# Designing a minibinder against the DjlA N-terminal domain

The target is a co-chaperone DjlA N-terminal domain-containing protein from Verrucomicrobiaceae.

Target sequence: MTQESRQAIIELLLLSIYTDDHLSLAEDAVLNQAIETLNWESEEPREEFLSQTFALVRETHPDTAKTQEFFVSRAQAIKAEGCQGEALTWLTKVLGSDGFSATETYVLRKLENIWYPG

Starting binder sequence: PPLPGWEGLSPEEKAERRARYERLAARAEELAAEYVRRINEVPGLSEKEKRAHRHKAAYYYEMLLLYAYKQGIETEEELEAKAAEFYEPLLQ

Co-folded model of the target and the binder:
């Protein structure tokens, strides 16, 4: 998995967490586990990337059109790098670690349709 | 256990949550600024170490905002306790 795809996967995860109406303290544990599971291979500090991504997602998620564009662009970048199989496996594991919400299920189905059309 | 979802709330309950989020977000910003000042003053840290701690501090600020938004934290006392959990190790 490339560094660019790791970043895109984290961006999709954070967007999903912000748009999910399922409120849980366990989400921070899931997020921390996910971040620690991915190998960070950039000279950019991981925490700088995370804080910038949190801020972007926080401003994006209330706007349906921006959320769609964010979601599709990151999913397509992952597909272009051939990382969609690893990404789907990883996101399924992380998002399902404390049970799937309706929002999380919808997100995974949408990603499957982008990555594996037909 | 999970907290109730946003769309199950009445208009009045949504307004109360927005007002609460705004108060907690303002408090989170104050706490983050206070902790960053203390981090910059920790004796014996190199400039590289201080910079790394400031990156962590920015990340922790966003985590506080997420907790306030998702209803995991409902009072300033809860927010202050979570902030201490995140930030105090950086002052050691």
């Amino acid at each position: 998995m490339t560094q660019e795809s790791r970043q895109a996967i984290i961006e999709l995860l954070l967007l999903s967490i912000y748009t999910d109406d399922h409120l849980s303290l366990a989400e921070d544990a899931v997020l921390n586990q996910a971040i620690e599971t991915l190998n960070w291979e950039s000279e950019e500090p991981r925490e700088e990337f995370l804080s910038q991504t949190f801020a972007l997602v926080r401003e994006t998620h209330p706007d349906t059109a921006k959320t769609q564009e964010f979601f599709v662009s990151r999913a397509q970048a992952i597909k272009a790098e051939g990382c969609q199989g690893e990404a789907l496996t990883w996101l399924t594991k992380v998002l399902g670690s404390d049970g799937f919400s309706a929002t999380e299920t919808y997100v995974l189905r949408k990603l499957e349709n982008i990555w594996y059309p037909g | 256990p999970p907290l109730p979802g946003w769309e199950g709330l009445s208009p009045e309950e949504k307004a109360e949550r927005r007002a609460r989020y705004e108060r907690l977000a303002a408090r989170a910003e104050e706490l983050a600024a206070e902790y960053v000042r203390r981090i910059n003053e920790v004796p014996g840290l190199s400039e590289k170490e201080k910079r790394a701690h400031r990156h962590k501090a920015a990340y922790y600020y966003e985590m506080l905002l997420l907790y306030a938004y998702k209803q995991g934290i409902e009072t300033e006392e809860e927010l202050e306790a979570k902030a201490a959990e995140f930030y105090e190790p950086l002052l050691q």

All structures and binding effects here are computed, and none has been checked by experiment.

## Round 1

How does Glu49Gln, in the binder's second helix, compare with the starting design?

Result: It ranks better in the prediction and becomes the running best. Neither side chain keeps in touch with the target, though binder Tyr59 gains a hydrogen bond to target Asp28. Removing a negative charge may suit this acidic target, but any benefit appears indirect.

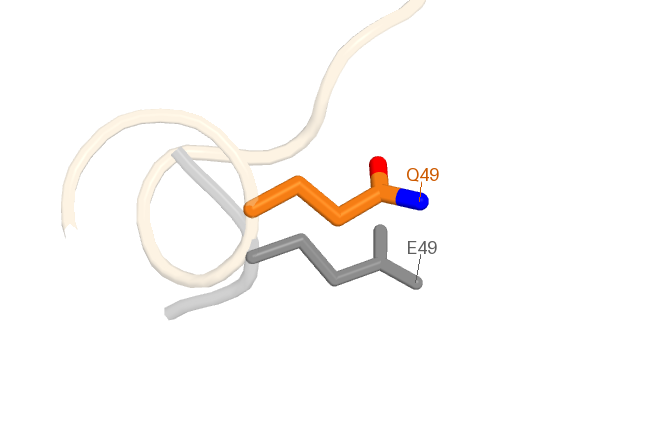
Glu49Gln, with the old side chain gray and the new one orange; target residues, blue in these close-ups, are too distant to appear. In every panel, a dashed line is a polar contact in that particular model; the text counts only contacts that most of the models share.

## Round 2

What happens with Glu62Asp in the second helix?

Result: Predicted affinity is far lower. Binder Glu62 lies against target Ser51, Phe54 and Ala55 and forms a salt bridge with Arg58. With aspartate, the binder cannot be placed reliably. The charge is unchanged, so the shorter reach is the likely problem.

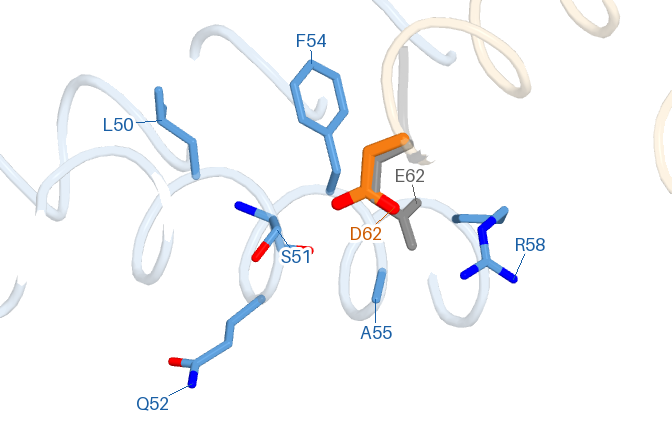
Glu62Asp overlaid on the earlier pose, near target Ser51, Phe54, Ala55 and Arg58.

## Round 3

How does Tyr60Met fare in the same helix?

Result: It comes out behind in the prediction. Binder Tyr60 only grazes target Asp28, and methionine makes no lasting contact. Binder Lys56 leaves target Glu47, while binder Lys70 gains contact with target Asp21. The aromatic ring may help position its neighbors.

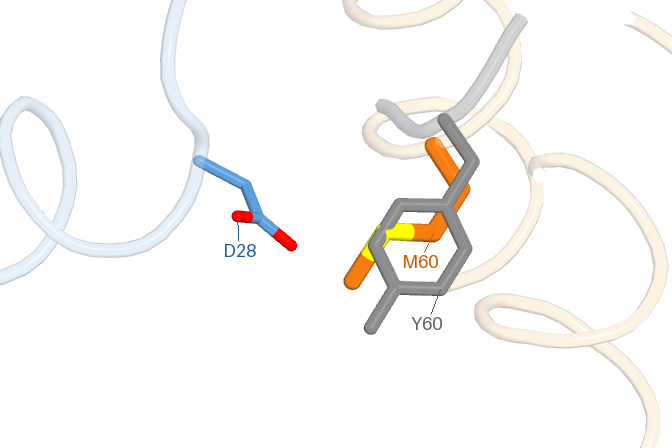
Tyr60Met beside target Asp28.

## Round 4

What does Lys82Arg do in the binder's third helix?

Result: Predicted affinity is essentially unchanged, and Lys82 stays. Both side chains are long and positive, and neither engages the target consistently.

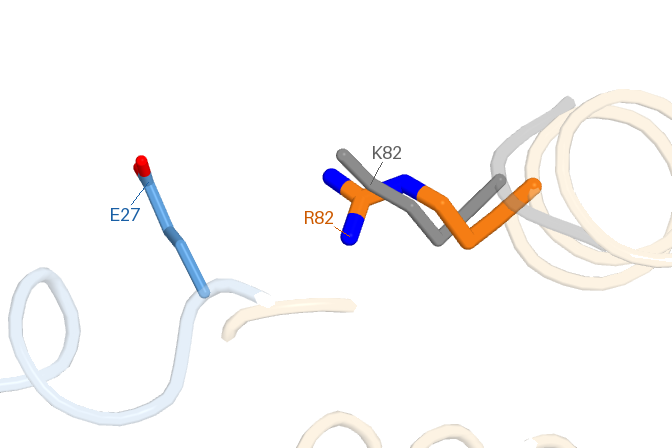
Lys82Arg with target Glu27.

## Round 5

And what about Lys82Glu?

Result: This substitution ranks worse in the prediction. Glutamate makes no persistent contact either, and binder Tyr59 loses its hydrogen bond to target Asp28. Since arginine is tolerated, charge may matter at a distance, perhaps through repulsion from target Glu27.

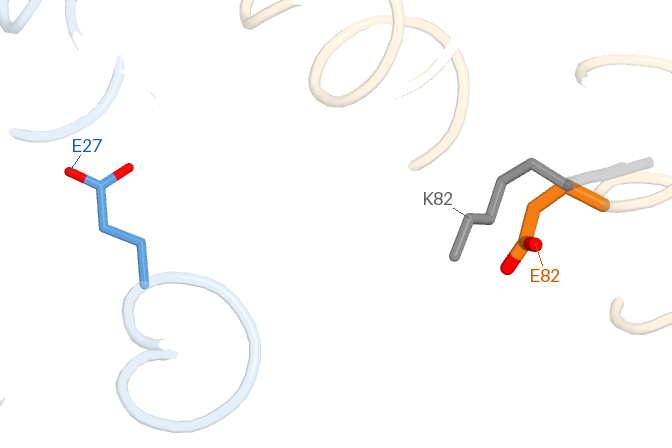
Lys82Glu with target Glu27.

## Round 6

How does Gln71Leu, in the loop after the second helix, compare?

Result: It falls far behind in the prediction, with no dependable binding arrangement. Binder Gln71 has no regular target partner in the running best, so the contacts do not explain the loss.

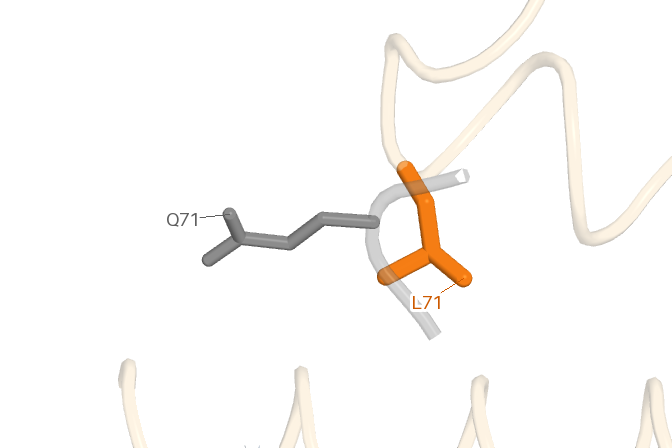
Gln71Leu overlaid on the earlier pose, with no target residue close enough to draw.

## Round 7

What follows from Tyr59Met in the second helix?

Result: The prediction is about level, and Tyr59 stays. The tyrosine hydrogen-bonds to target Asp28 and rests against Leu31, Glu47, Leu50 and Phe54; methionine keeps only Glu47 and Leu50. Binder Leu66 loses target Phe54, but binder Tyr67 picks up the bond to Asp28, which may compensate.

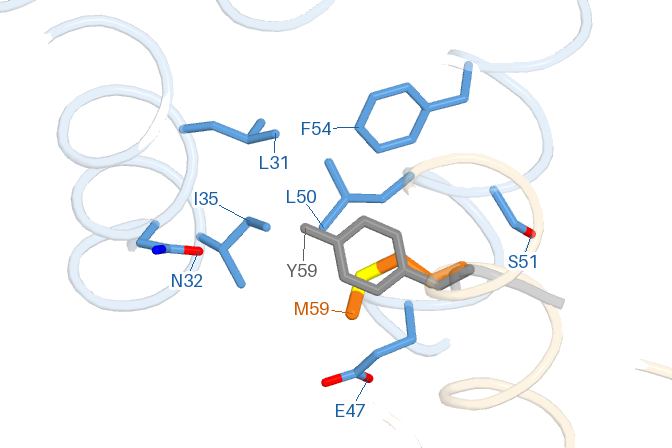
Tyr59Met among target Leu31, Glu47, Leu50 and Phe54.

## Round 8

How does Tyr69Trp fare, late in the second helix?

Result: Predicted affinity is lower. Both rings sit against target Tyr18 and His61. Binder Arg17 gains a salt bridge with target Asp21 and binder Tyr67 reaches target Leu23, while binder Tyr59 loses its bond to target Asp28. The larger ring may fit less well, though the contacts give no clear cause.

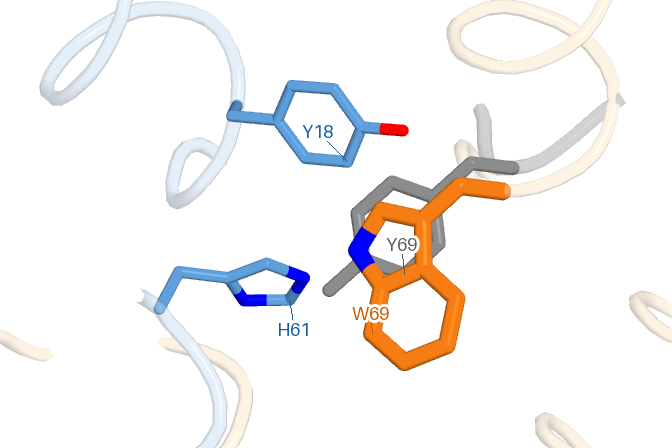
Tyr69Trp beside target Tyr18 and His61.

## Round 9

What is the effect of Leu65Glu in the second helix?

Result: It ranks far worse in the prediction. Binder Leu65 leans on target Arg58, and with glutamate the modeled complex becomes uncertain. An opposite charge might look attractive, but Arg58 already pairs with binder Glu62, and leucine probably supplies useful nonpolar cover along the arginine's side chain.

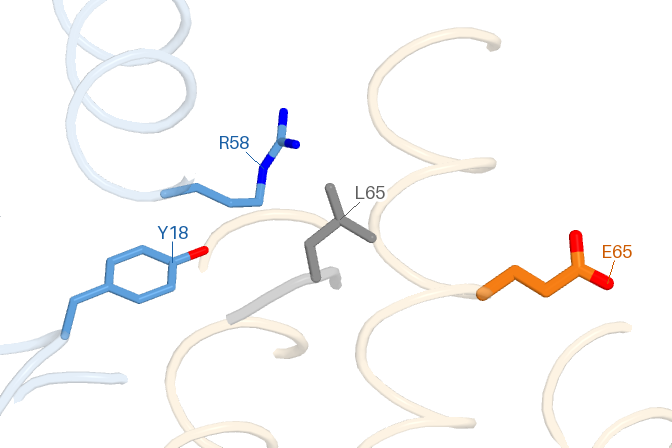
Leu65Glu overlaid on the earlier pose, near target Tyr18 and Arg58.

## Round 10

What does Tyr67Glu do in the same helix?

Result: Predicted affinity hardly moves, and Tyr67 is retained. The tyrosine touches target Ala26 and hydrogen-bonds to Glu27, whereas glutamate only brushes them. Binder Tyr59 gains a hydrogen bond to target Asn32. Position 67 seems tolerant, perhaps because its side chain can turn toward solvent.

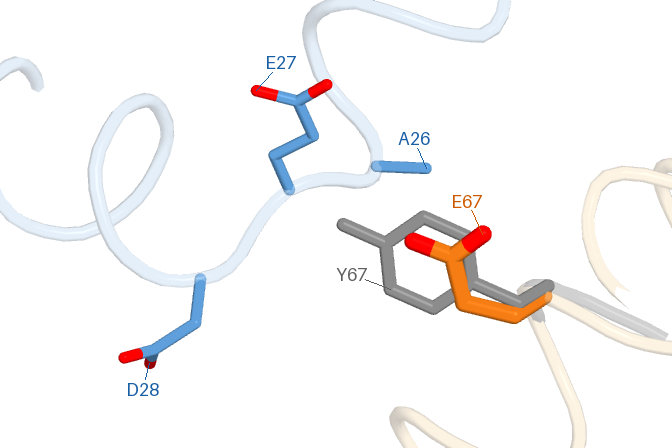
Tyr67Glu near target Ala26, Glu27 and Asp28.

## Round 11

How does Lys70His compare, at the end of the second helix?

Result: It comes out behind in the prediction. Binder Lys70 hydrogen-bonds to the backbone of target Ile17 and Asp20 and lies along Ile17 and Leu23. Histidine bonds to the backbone of Ile17 and Tyr18 and to Asp21, and touches Tyr18, Asp21 and Leu23. Despite those contacts, a mostly neutral ring probably suits the backbone oxygens of this acidic loop less than lysine's positive tip.

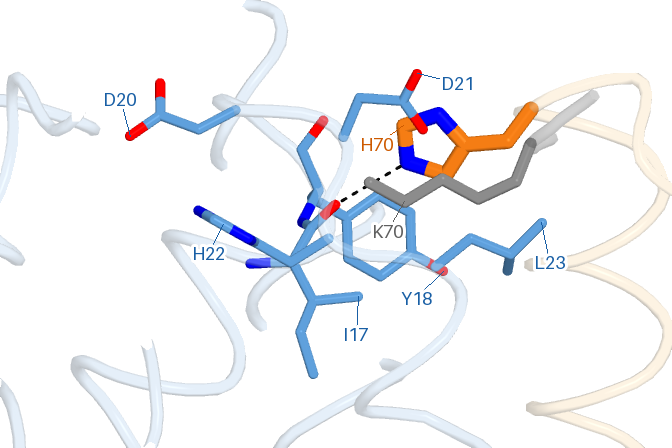
Lys70His beside target Ile17, Tyr18, Asp20, Asp21 and Leu23.

## Round 12

What happens with Leu66Phe in the second helix?

Result: The two rank about equally in the prediction, so Leu66 remains. Both nestle against target Ile17, Tyr18 and Phe54, although phenylalanine gives up Ala26 and binder Tyr59 loses its bond to target Asp28. This hydrophobic patch appears to accept either shape.

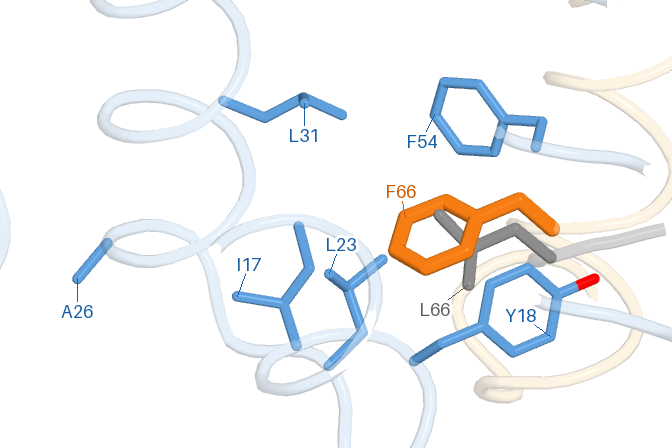
Leu66Phe among target Ile17, Tyr18, Ala26 and Phe54.

## Round 13

How does His55Glu fare in the second helix?

Result: Predicted affinity is much lower. Binder His55 rests against target Pro45 and Glu48. Glutamate keeps Pro45 but brings its negative charge close to Glu47 and Glu48, and repulsion is the likely reason the binder repositions. Binder Glu62 loses target Ala55, and the hydrogen bond to target Asp28 passes from binder Tyr59 to Tyr67.

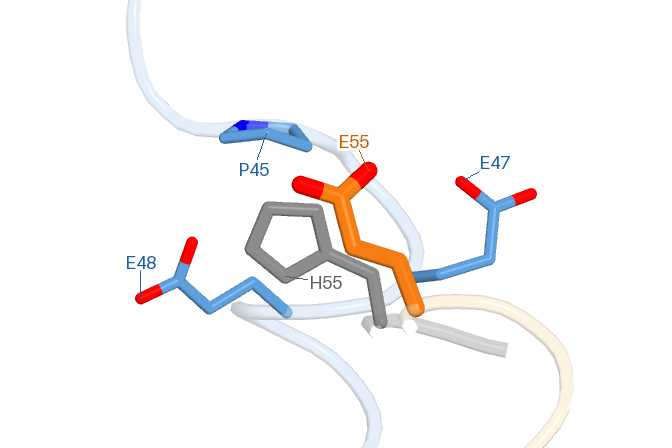
His55Glu near target Pro45, Glu47 and Glu48.

## Round 14

What does Pro1Lys do at the binder's N-terminus?

Result: It ranks far worse in the prediction. Binder Pro1 touches target Pro62, while lysine finds no stable partner and the binder settles differently. Binder Tyr67 and Gln71 gain contact with target Asp28 and Leu23, respectively, and binder Tyr59 loses its bond to Asp28. These changes do not readily explain so large a drop.

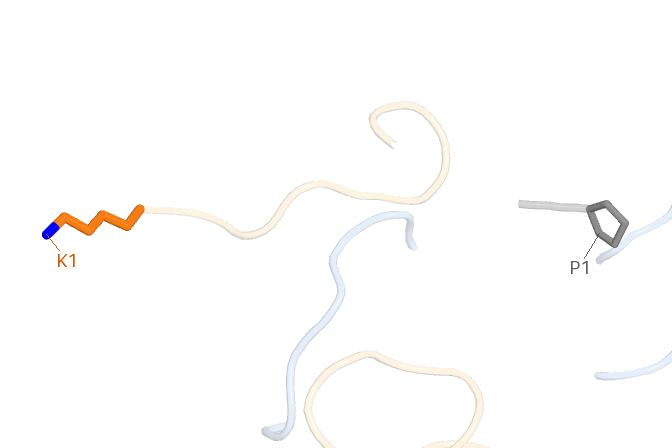
Pro1Lys with the old binder overlaid on the new pose and no target residue close enough to draw.

## Round 15

How does Gly72Leu, in the loop after the second helix, compare?

Result: It comes out ahead in the prediction and joins Glu49Gln in the running best. Glycine scarcely reaches target Leu23, whereas leucine settles against it, probably burying more nonpolar surface. Binder Tyr59 also gains a hydrogen bond to target Asn32.

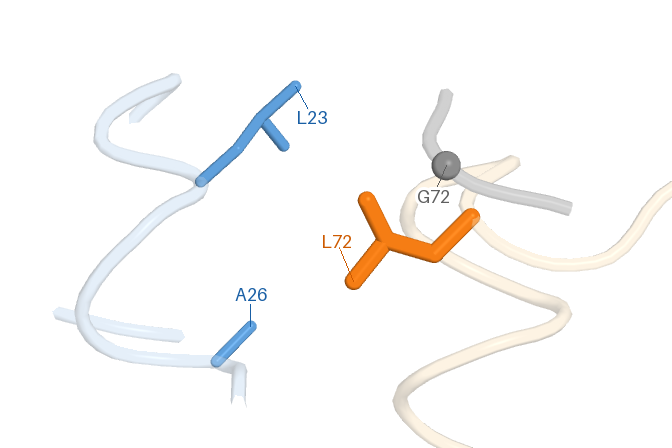
Gly72Leu beside target Leu23 and Ala26.

## Round 16

What follows from Glu62Val in the second helix?

Result: The variant falls far behind in the prediction, and its placement is unreliable. Valine cannot reproduce binder Glu62's salt bridge with target Arg58 and may fit poorly against Ser51, Phe54 and Ala55. Together with the aspartate result, this suggests that the site needs an acid of glutamate's length.

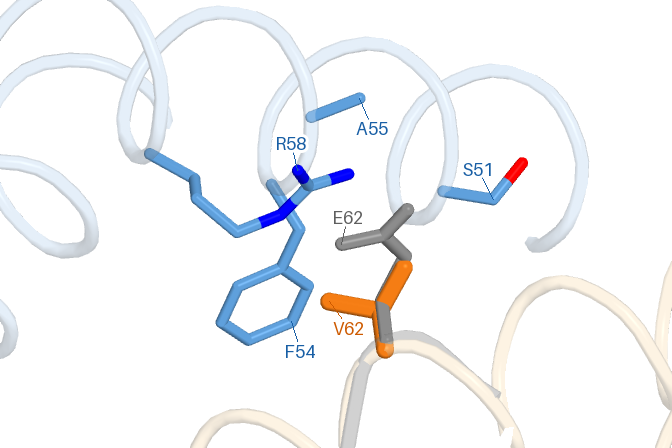
Glu62Val overlaid on the earlier pose, near target Ser51, Phe54, Ala55 and Arg58.

## Round 17

What is the effect of Met63Lys in the second helix?

Result: Predicted affinity is higher, and the substitution is kept. Binder Met63 touches target Asp28 and Phe54. Lysine keeps Phe54 and hydrogen-bonds to Asn32, so a nonpolar stem with a positive tip seems to suit this mixed surface. Elsewhere, binder Pro4, His55 and Leu66 gain contact with target Asp21, Glu47 and Leu23, respectively. Binder Pro1 leaves target Pro62, and binder Tyr59 gives up its bonds to target Asp28 and Asn32.

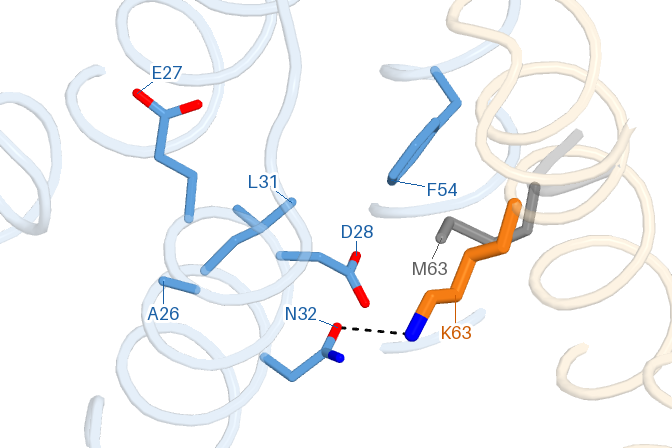
Met63Lys near target Asp28, Asn32 and Phe54.

## What this target wants from a binder

The overall best design, Glu49Gln/Met63Lys/Gly72Leu, ranks far better than the start in the prediction, and its interface is modeled with confidence.

Final binder sequence: PPLPGWEGLSPEEKAERRARYERLAARAEELAAEYVRRINEVPGLSEKQKRAHRHKAAYYYEKLLLYAYKQLIETEEELEAKAAEFYEPLLQ

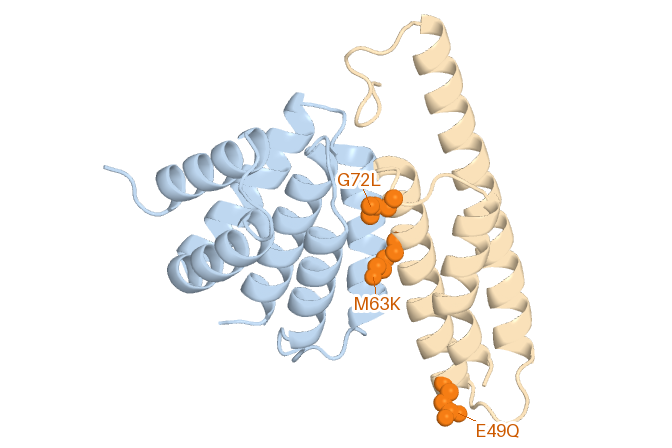
The whole final complex, with the target pale blue, the binder pale orange and the substituted side chains as orange spheres.

The binder's second helix carries most of the interface. The predictions favor glutamate at binder position 62 to reach target Arg58, with nonpolar Leu65 alongside. They also favor binder Lys63 spanning target Phe54 and Asn32, and binder Lys70 bonding to the target backbone around Ile17 to Asp20.

For the nonpolar surfaces, the predictions favor leucine or phenylalanine at binder position 66 against target Ile17, Tyr18 and Phe54, tyrosine over tryptophan at 69 against Tyr18 and His61, and leucine at 72 against Leu23 and Leu25. Binder position 59 accepts tyrosine or methionine, and 67 tyrosine or glutamate.

The predictions disfavor a shorter side chain at binder position 62 and glutamate at 49, 55, 65 or 82, especially at 55, beside target Glu47 and Glu48, and at 65. They also favor keeping binder Pro1, Tyr60 and Gln71 over the replacements tried, even though these residues make little direct contact.